# A nanobody against Fe2+ transport system protein A

A methionine projects from a helix at the middle of this site, with a leucine and an aspartate on the preceding turns and a strand edge and loops nearby. The target is Fe2+ transport system protein A from Cyanobacteriota, possibly just one domain of it, and the binder is a nanobody. All structures and binding outcomes here are computed, and none is an experimental measurement.

Target sequence: MNALSTVKIGQPQTVVCLQTQDDAILQKLMAFGILPGSNLVLEQRFPSYIIMVGRTRTALDRETAQTIFVESR

Starting nanobody: QVQLQESGGGLVQAGDSLRLSCAASGRTSNIKAMGWFRQAPGKEREFVAASFKKEIYADSVKGRFTISRNNAKNTVYLQMNSLKPEDTAVYYCVAITTRLSTSTGILFLTAYWGQGTQVTVSS

Structure prediction before any mutation:
């Protein structure tokens, strides 16, 4: 598995795990539909993380984005 | 490990209601959250609802769907009202669990998924 920050922009990814015990971060990720098993695409990492989850583009701060670990598909 | 069993899917008409259930068994003490995703034909799996510190809903279902949880039974429910043809999908239960990496000693979250239950809403 790979950290989201290291993946190829535009490559389809599946979330494998979330490296956090912070309930506020988990609640935010769930609200965006980002859980283990979710599909997403990284579209931008600077100046902020932009990801496509389903049909929705979501901006994540660096702290939240760093918790996401994926496998390419 | 956690095992999940969904029930309650079926064929209904637009405007009808359905109630889905998902019972968890196994090592249920490490479940941090439970919820529902769905996958329509030809589309990506998408988030529907989760029960955690509070109930969380996708925008497309807010006001129509209600998630609830019976902790004594380790069971989560999805009450689906005012169903639309667009709600047609396989509905998957998910349990978010805490795991310890034995190689790094770091705690992380992973998921167990049910087999899914079909919901079909005809117009």
């Amino acid at each position: 598995m790979n950290a989201l920050s290291t993946v190829k922009i535009g490559q389809p990814q599946t979330v494998v795990c979330l490296q956090t015990q912070d309930d506020a971060i988990l609640q935010k990720l769930m609200a965006f539909g980002i859980l283990p098993g979710s599909n997403l695409v990284l579209e931008q990492r600077f100046p902020s993380y932009i990801i496509m989850v389903g049909r929705t583009r979501t901006a994540l701060d660096r702290e939240t984005a760093q918790t996401i670990f994926v496998e390419s598909r | 490990q956690v095992q999940l069993q969904e029930s309650g899917g079926g064929l209904v008409q637009a405007g009808d209601s359905l109630r889905l259930s998902c019972a968890a068994s196994g090592r249920t003490s490490n479940i941090k959250a439970m919820g529902w995703f769905r996958q329509a034909p030809g589309k990506e799996r998408e988030f529907v609802a989760a029960s955690f510190k509070k109930e969380i809903y996708a925008d497309s279902v807010k006001g129509r769907f209600t998630i609830s949880r019976n902790n004594a039974k380790n069971t989560v429910y999805l009450q689906m009202n005012s169903l639309k043809p667009e709600d047609t999908a396989v509905y998957y239960c998910v349990a978010i669990t805490t795991r310890l990496s034995t190689s790094t000693g770091i705690l992380f979250l992973t998921a167990y998924w049910g087999q899914g239950t079909q919901v079909t809403v005809s117009s």

Numbering runs sequentially along each chain, not by an antibody scheme. The nanobody's CDR1 and CDR2 face the target helix carrying D23, L26, Q27 and M30. CDR3 runs along target C17 to Q21 and, with the framework, covers target L35 and P36. Each mutant is made from, and compared with, the best design so far, called the parent.

## F108P

F108P in CDR3 is predicted to weaken binding. Proline still meets target C17, as phenylalanine does, but the neighboring binder L107 no longer rests against target Q21. Proline's constrained backbone may distort this stretch of the loop.

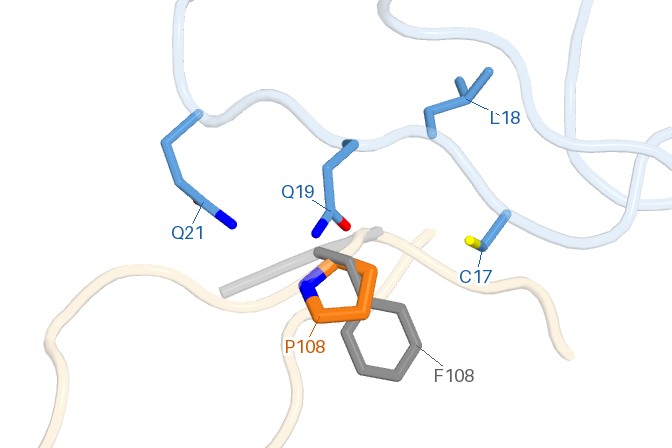
F108P near target C17, L18, Q19 and Q21, with the old side chain gray, the new one orange and target residues blue. Here and below, any dashes link polar atoms that lie close in one sampled model; only those that persist from model to model count as bonds in the text.

## K32F

With K32F in CDR1, computed binding goes down sharply. Lysine lies against target L26 and forms a salt bridge with target D23, while phenylalanine keeps only the L26 contact. The lost charge pair is a likely cause, though several framework and CDR2 contacts also disappear.

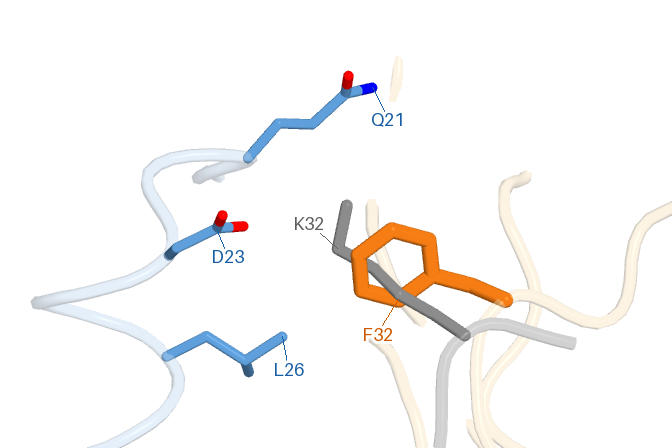
K32F with target Q21, D23 and L26.

## L109I

L109I in CDR3 leaves predicted affinity about the same. Both residues make a backbone-to-backbone hydrogen bond with target L18 and touch target L26. Isoleucine adds nonpolar contact with L18 to no evident benefit, and the parent keeps leucine.

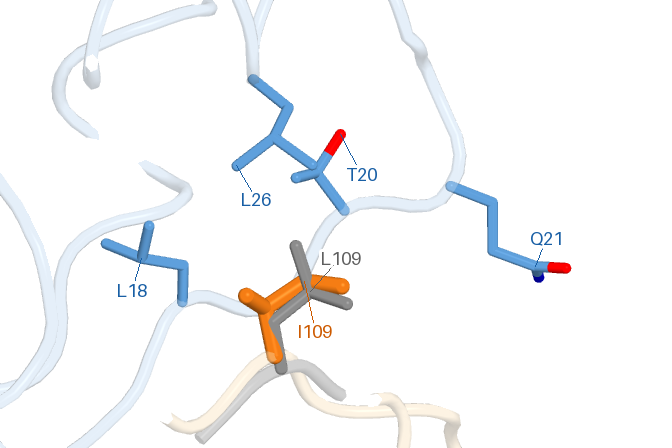
L109I with target L18, T20, Q21 and L26.

## T110A

The calculation is indifferent to T110A in CDR3. Threonine only grazes target V16 and P36, and alanine brushes these and C17, so the hydroxyl seems dispensable. The hydrogen bond from binder E44 to target N39 vanishes without apparent cost. The parent is unchanged.

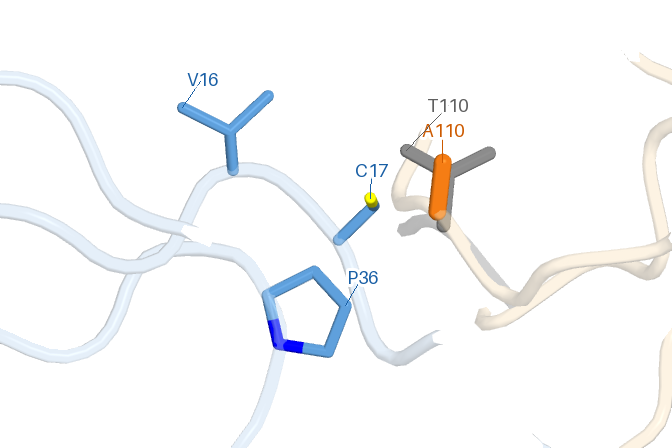
T110A with target V16, C17 and P36.

## K53I

K53I in CDR2 makes little difference to computed binding. Isoleucine stays against target D23 but gives up lysine's salt bridge to it. Binder K32 still pairs with that aspartate, which may make the bridge from K53 redundant. The parent retains K53.

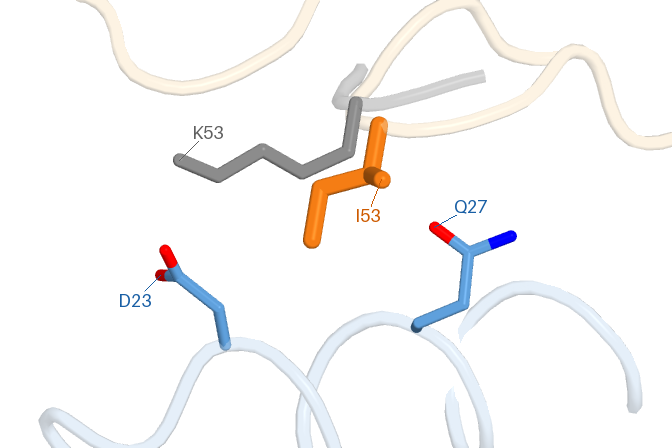
K53I with target D23 and Q27.

## F52D and A111M

Together, F52D in CDR2 and A111M in CDR3 are strongly disfavored by the calculation. In the parent, F52 spans target D23, L26, Q27 and M30, and A111 sits against target P36. The mutant cannot be placed reliably on the target, so its contacts are unknown. Aspartate might be repelled by D23, or methionine might crowd P36, but the two effects cannot be separated.

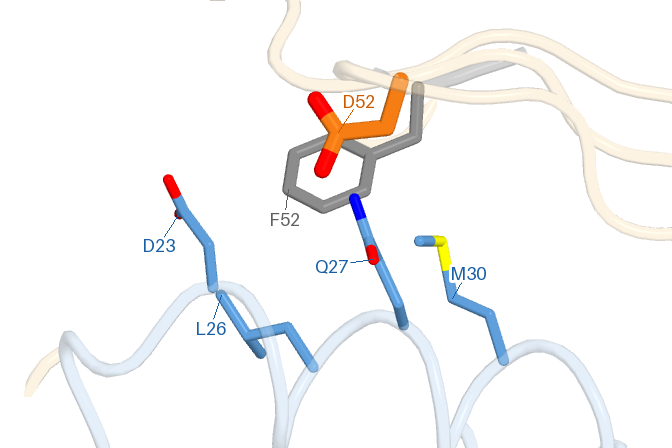
F52D with target D23, L26, Q27 and M30.

## A33E and A50D

Predicted affinity is much lower with A33E in CDR1 and A50D in CDR2. Binder A33 touches target M30, and A50 just reaches it. The new glutamate contacts target L26 and M30, while the aspartate meets M30 and hydrogen-bonds to target Q27. Binder F52 loses its hold on M30. Burying carboxylates against this nonpolar patch probably costs more than the hydrogen bond returns, though neither replacement is tested alone.

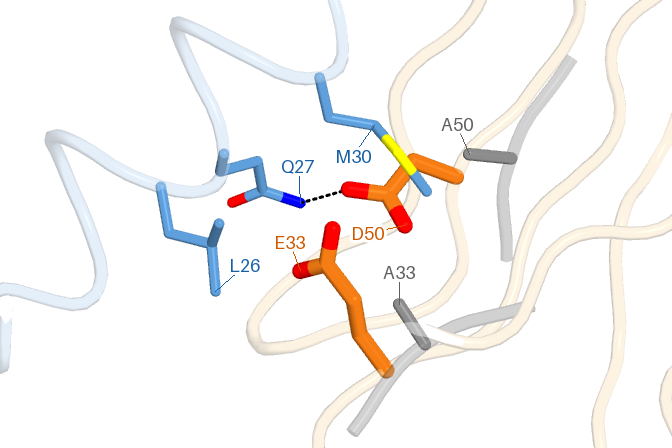
A33E and A50D with target L26, Q27 and M30.

## T102R

T102R in CDR3 has essentially no effect on computed binding. Neither threonine nor arginine makes lasting contact with the target, so the added charge has no apparent partner. The parent keeps threonine.

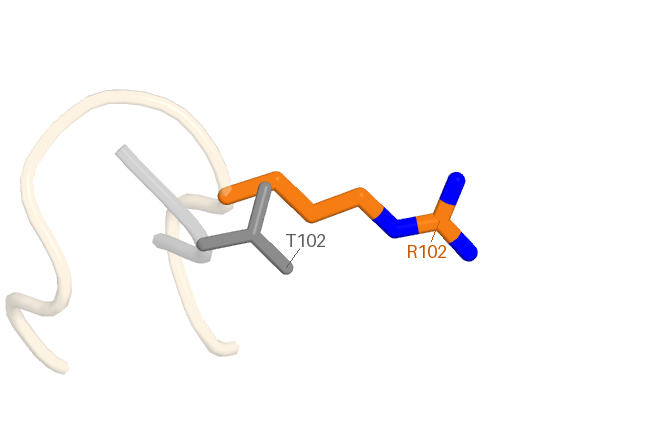
T102R, with no target residue close enough to be drawn.

## I96M and L109F

The CDR3 pair I96M and L109F is computed to be unfavorable. Methionine keeps isoleucine's contact with target L35 and extends to M30. Phenylalanine preserves the backbone bond to target L18 and the contact with L26, and also leans on L18. These added contacts do not explain the decline, although either larger side chain could be crowding the interface.

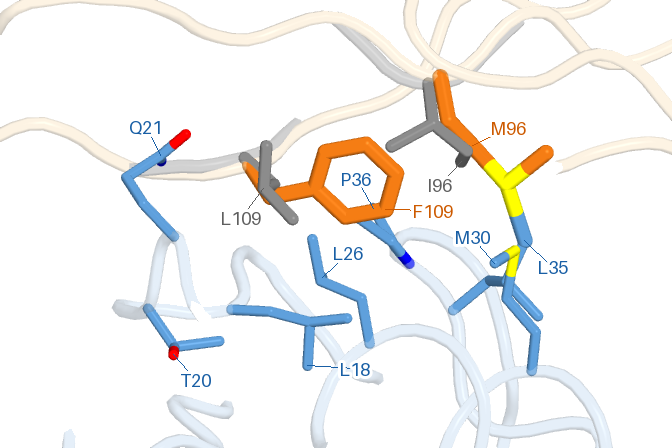
I96M and L109F with target L18, T20, Q21, L26, M30, L35 and P36.

## I96V and F108Y

Combining I96V and F108Y in CDR3 is predicted to strengthen binding. Valine, though smaller than isoleucine, touches target L26 as well as L35, and tyrosine takes over phenylalanine's contact with target C17. Binder V94 now reaches target L35, and binder E44 meets target G54. The nanobody may be settling closer, but this mutant alone cannot say which replacement matters. Both are carried forward into the new parent.

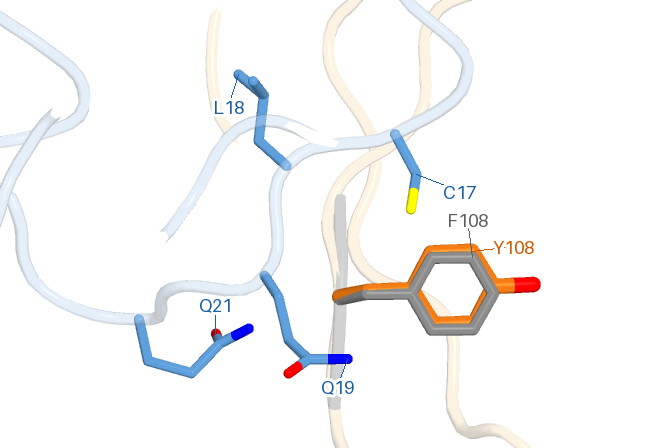
F108Y with target C17, L18, Q19 and Q21.

## I56F

With I56F in CDR2, computed binding goes up. In this parent, isoleucine touches target Q27 and A31, whereas phenylalanine lies against Q27 and M30. Binder A50 also closes on M30, and binder K54 draws away from Q27. Aromatic rings pair well with methionine's polarizable sulfur, which may explain the gain. F56 joins the parent.

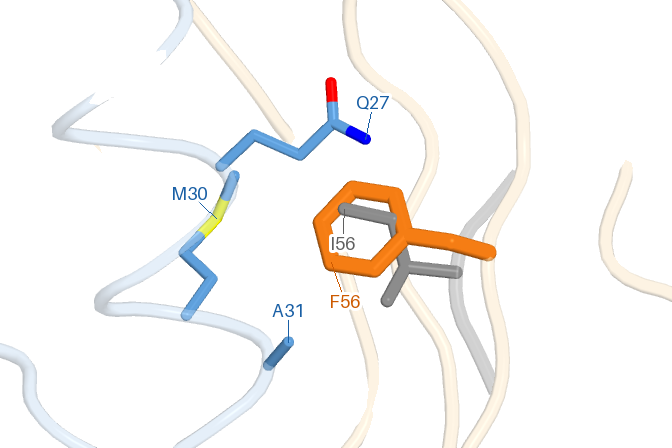
I56F with target Q27, M30 and A31.

## F52L

F52L in CDR2 is favored by the calculation. By now F52 contacts only target D23 and L26, and leucine touches the same residues, so the contacts offer no explanation. A smaller nonpolar side chain may simply fit better now that binder F56 covers target Q27 and M30. This mutant becomes the parent.

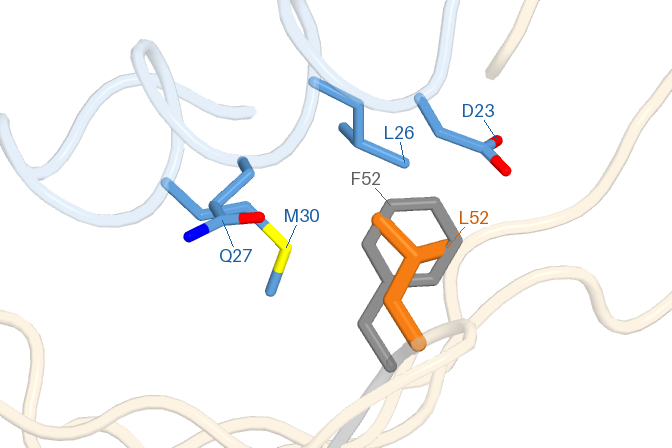
F52L with target D23, L26, Q27 and M30.

## V94T

Predicted affinity holds about steady with V94T, at the base of CDR3. Threonine has nearly the shape of valine and keeps its contact with target L35, so a hydroxyl appears tolerable here. Valine stays in the parent.

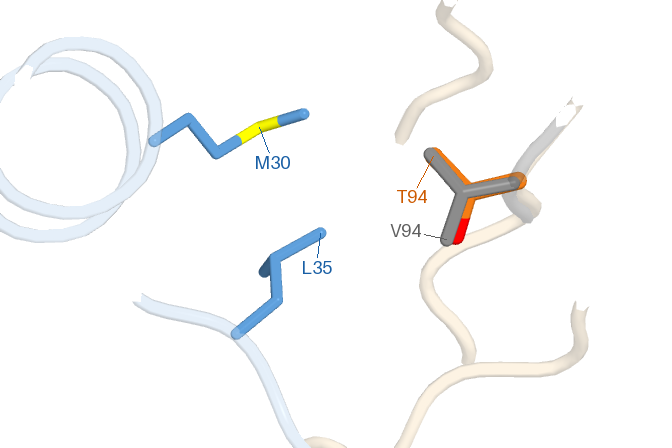
V94T with target M30 and L35.

## L52W

L52W in CDR2 is predicted to weaken binding greatly. Tryptophan extends beyond leucine's partners, target D23 and L26, to Q27 and M30. However, binder K32 loses its salt bridge with D23 and the framework contacts rearrange, suggesting that the bulky ring pushes the nanobody out of position. That fits the predicted preference for leucine over phenylalanine, and L52 remains.

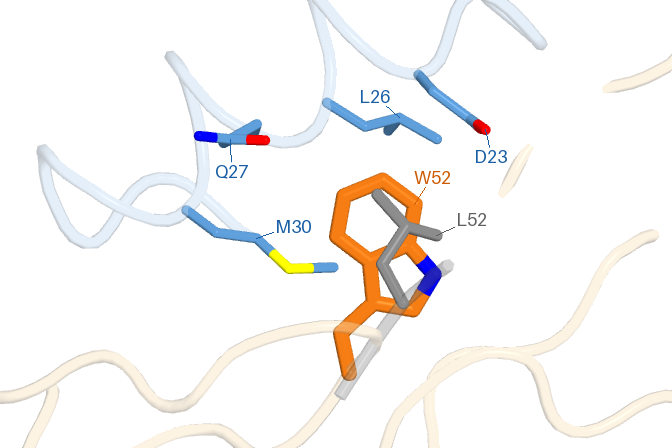
L52W with target D23, L26, Q27 and M30.

## K54G

K54G in CDR2 is computed to be roughly neutral. Lysine only skims target Q27 in this parent, and glycine makes no persistent contact, so there is probably little to lose. The replacement is not kept.

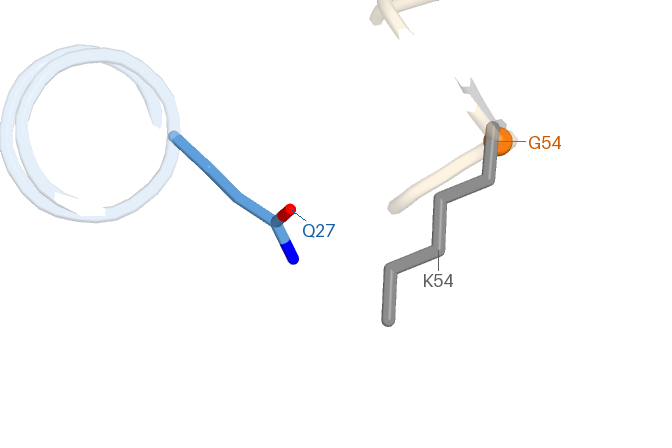
K54G with target Q27.

## Y108F

Restoring phenylalanine in CDR3 with Y108F leaves computed binding much as it is. Either ring rests on target C17, so the hydroxyl seems to add little. This points to I96V as the source of the earlier paired gain, although the parent has changed since then. Tyrosine is retained.

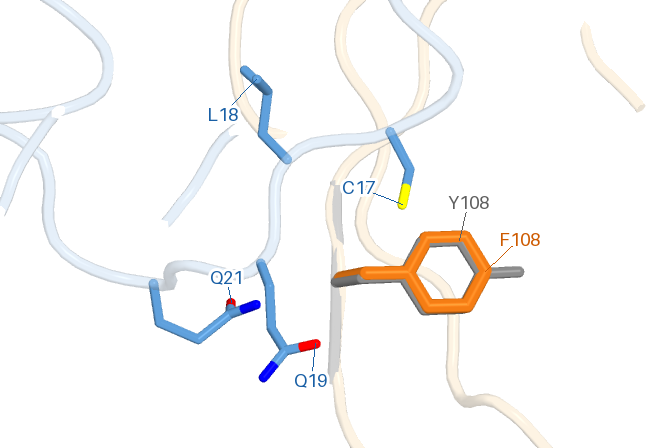
Y108F with target C17, L18, Q19 and Q21.

## The resulting design

The best design carries F52L, I56F, I96V and F108Y. Its predicted affinity is far higher than that of the starting nanobody, and its interface is modelled with confidence.

Final nanobody: QVQLQESGGGLVQAGDSLRLSCAASGRTSNIKAMGWFRQAPGKEREFVAASLKKEFYADSVKGRFTISRNNAKNTVYLQMNSLKPEDTAVYYCVAVTTRLSTSTGILYLTAYWGQGTQVTVSS

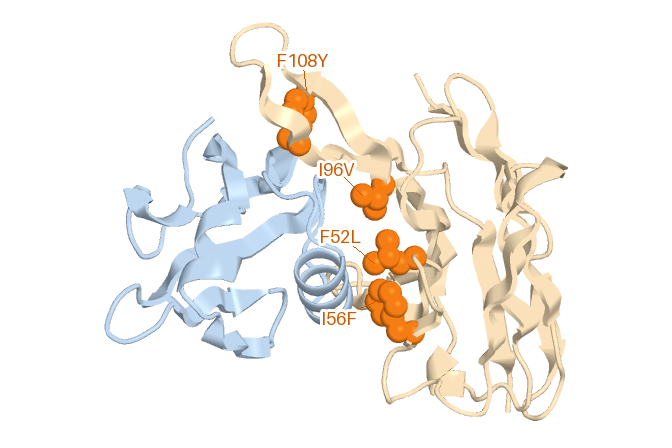
The final complex, with the target pale blue, the binder pale orange and side chains that differ from the start as orange spheres.

## What this target wants

The predictions favor well-fitted nonpolar side chains over target L26, M30 and L35: leucine at binder position 52, phenylalanine at 56 and probably valine at 96. They also favor lysine at binder 32, paired with target D23, while the charge at 53 is optional. Along the target strand, binder 108 suits either phenylalanine or tyrosine against C17, and 109 suits leucine or isoleucine, with its backbone bonded to L18. Binder positions 54, 94, 102 and 110 tolerate the replacements tried.

The calculations argue against proline at binder 108, phenylalanine at 32 and tryptophan at 52. From paired replacements, and so less firmly, they also discourage acidic side chains facing the target helix and extra bulk at binder 96, 109 or 111. Several disfavored mutants gain contacts, so fit appears to count for more here than reach.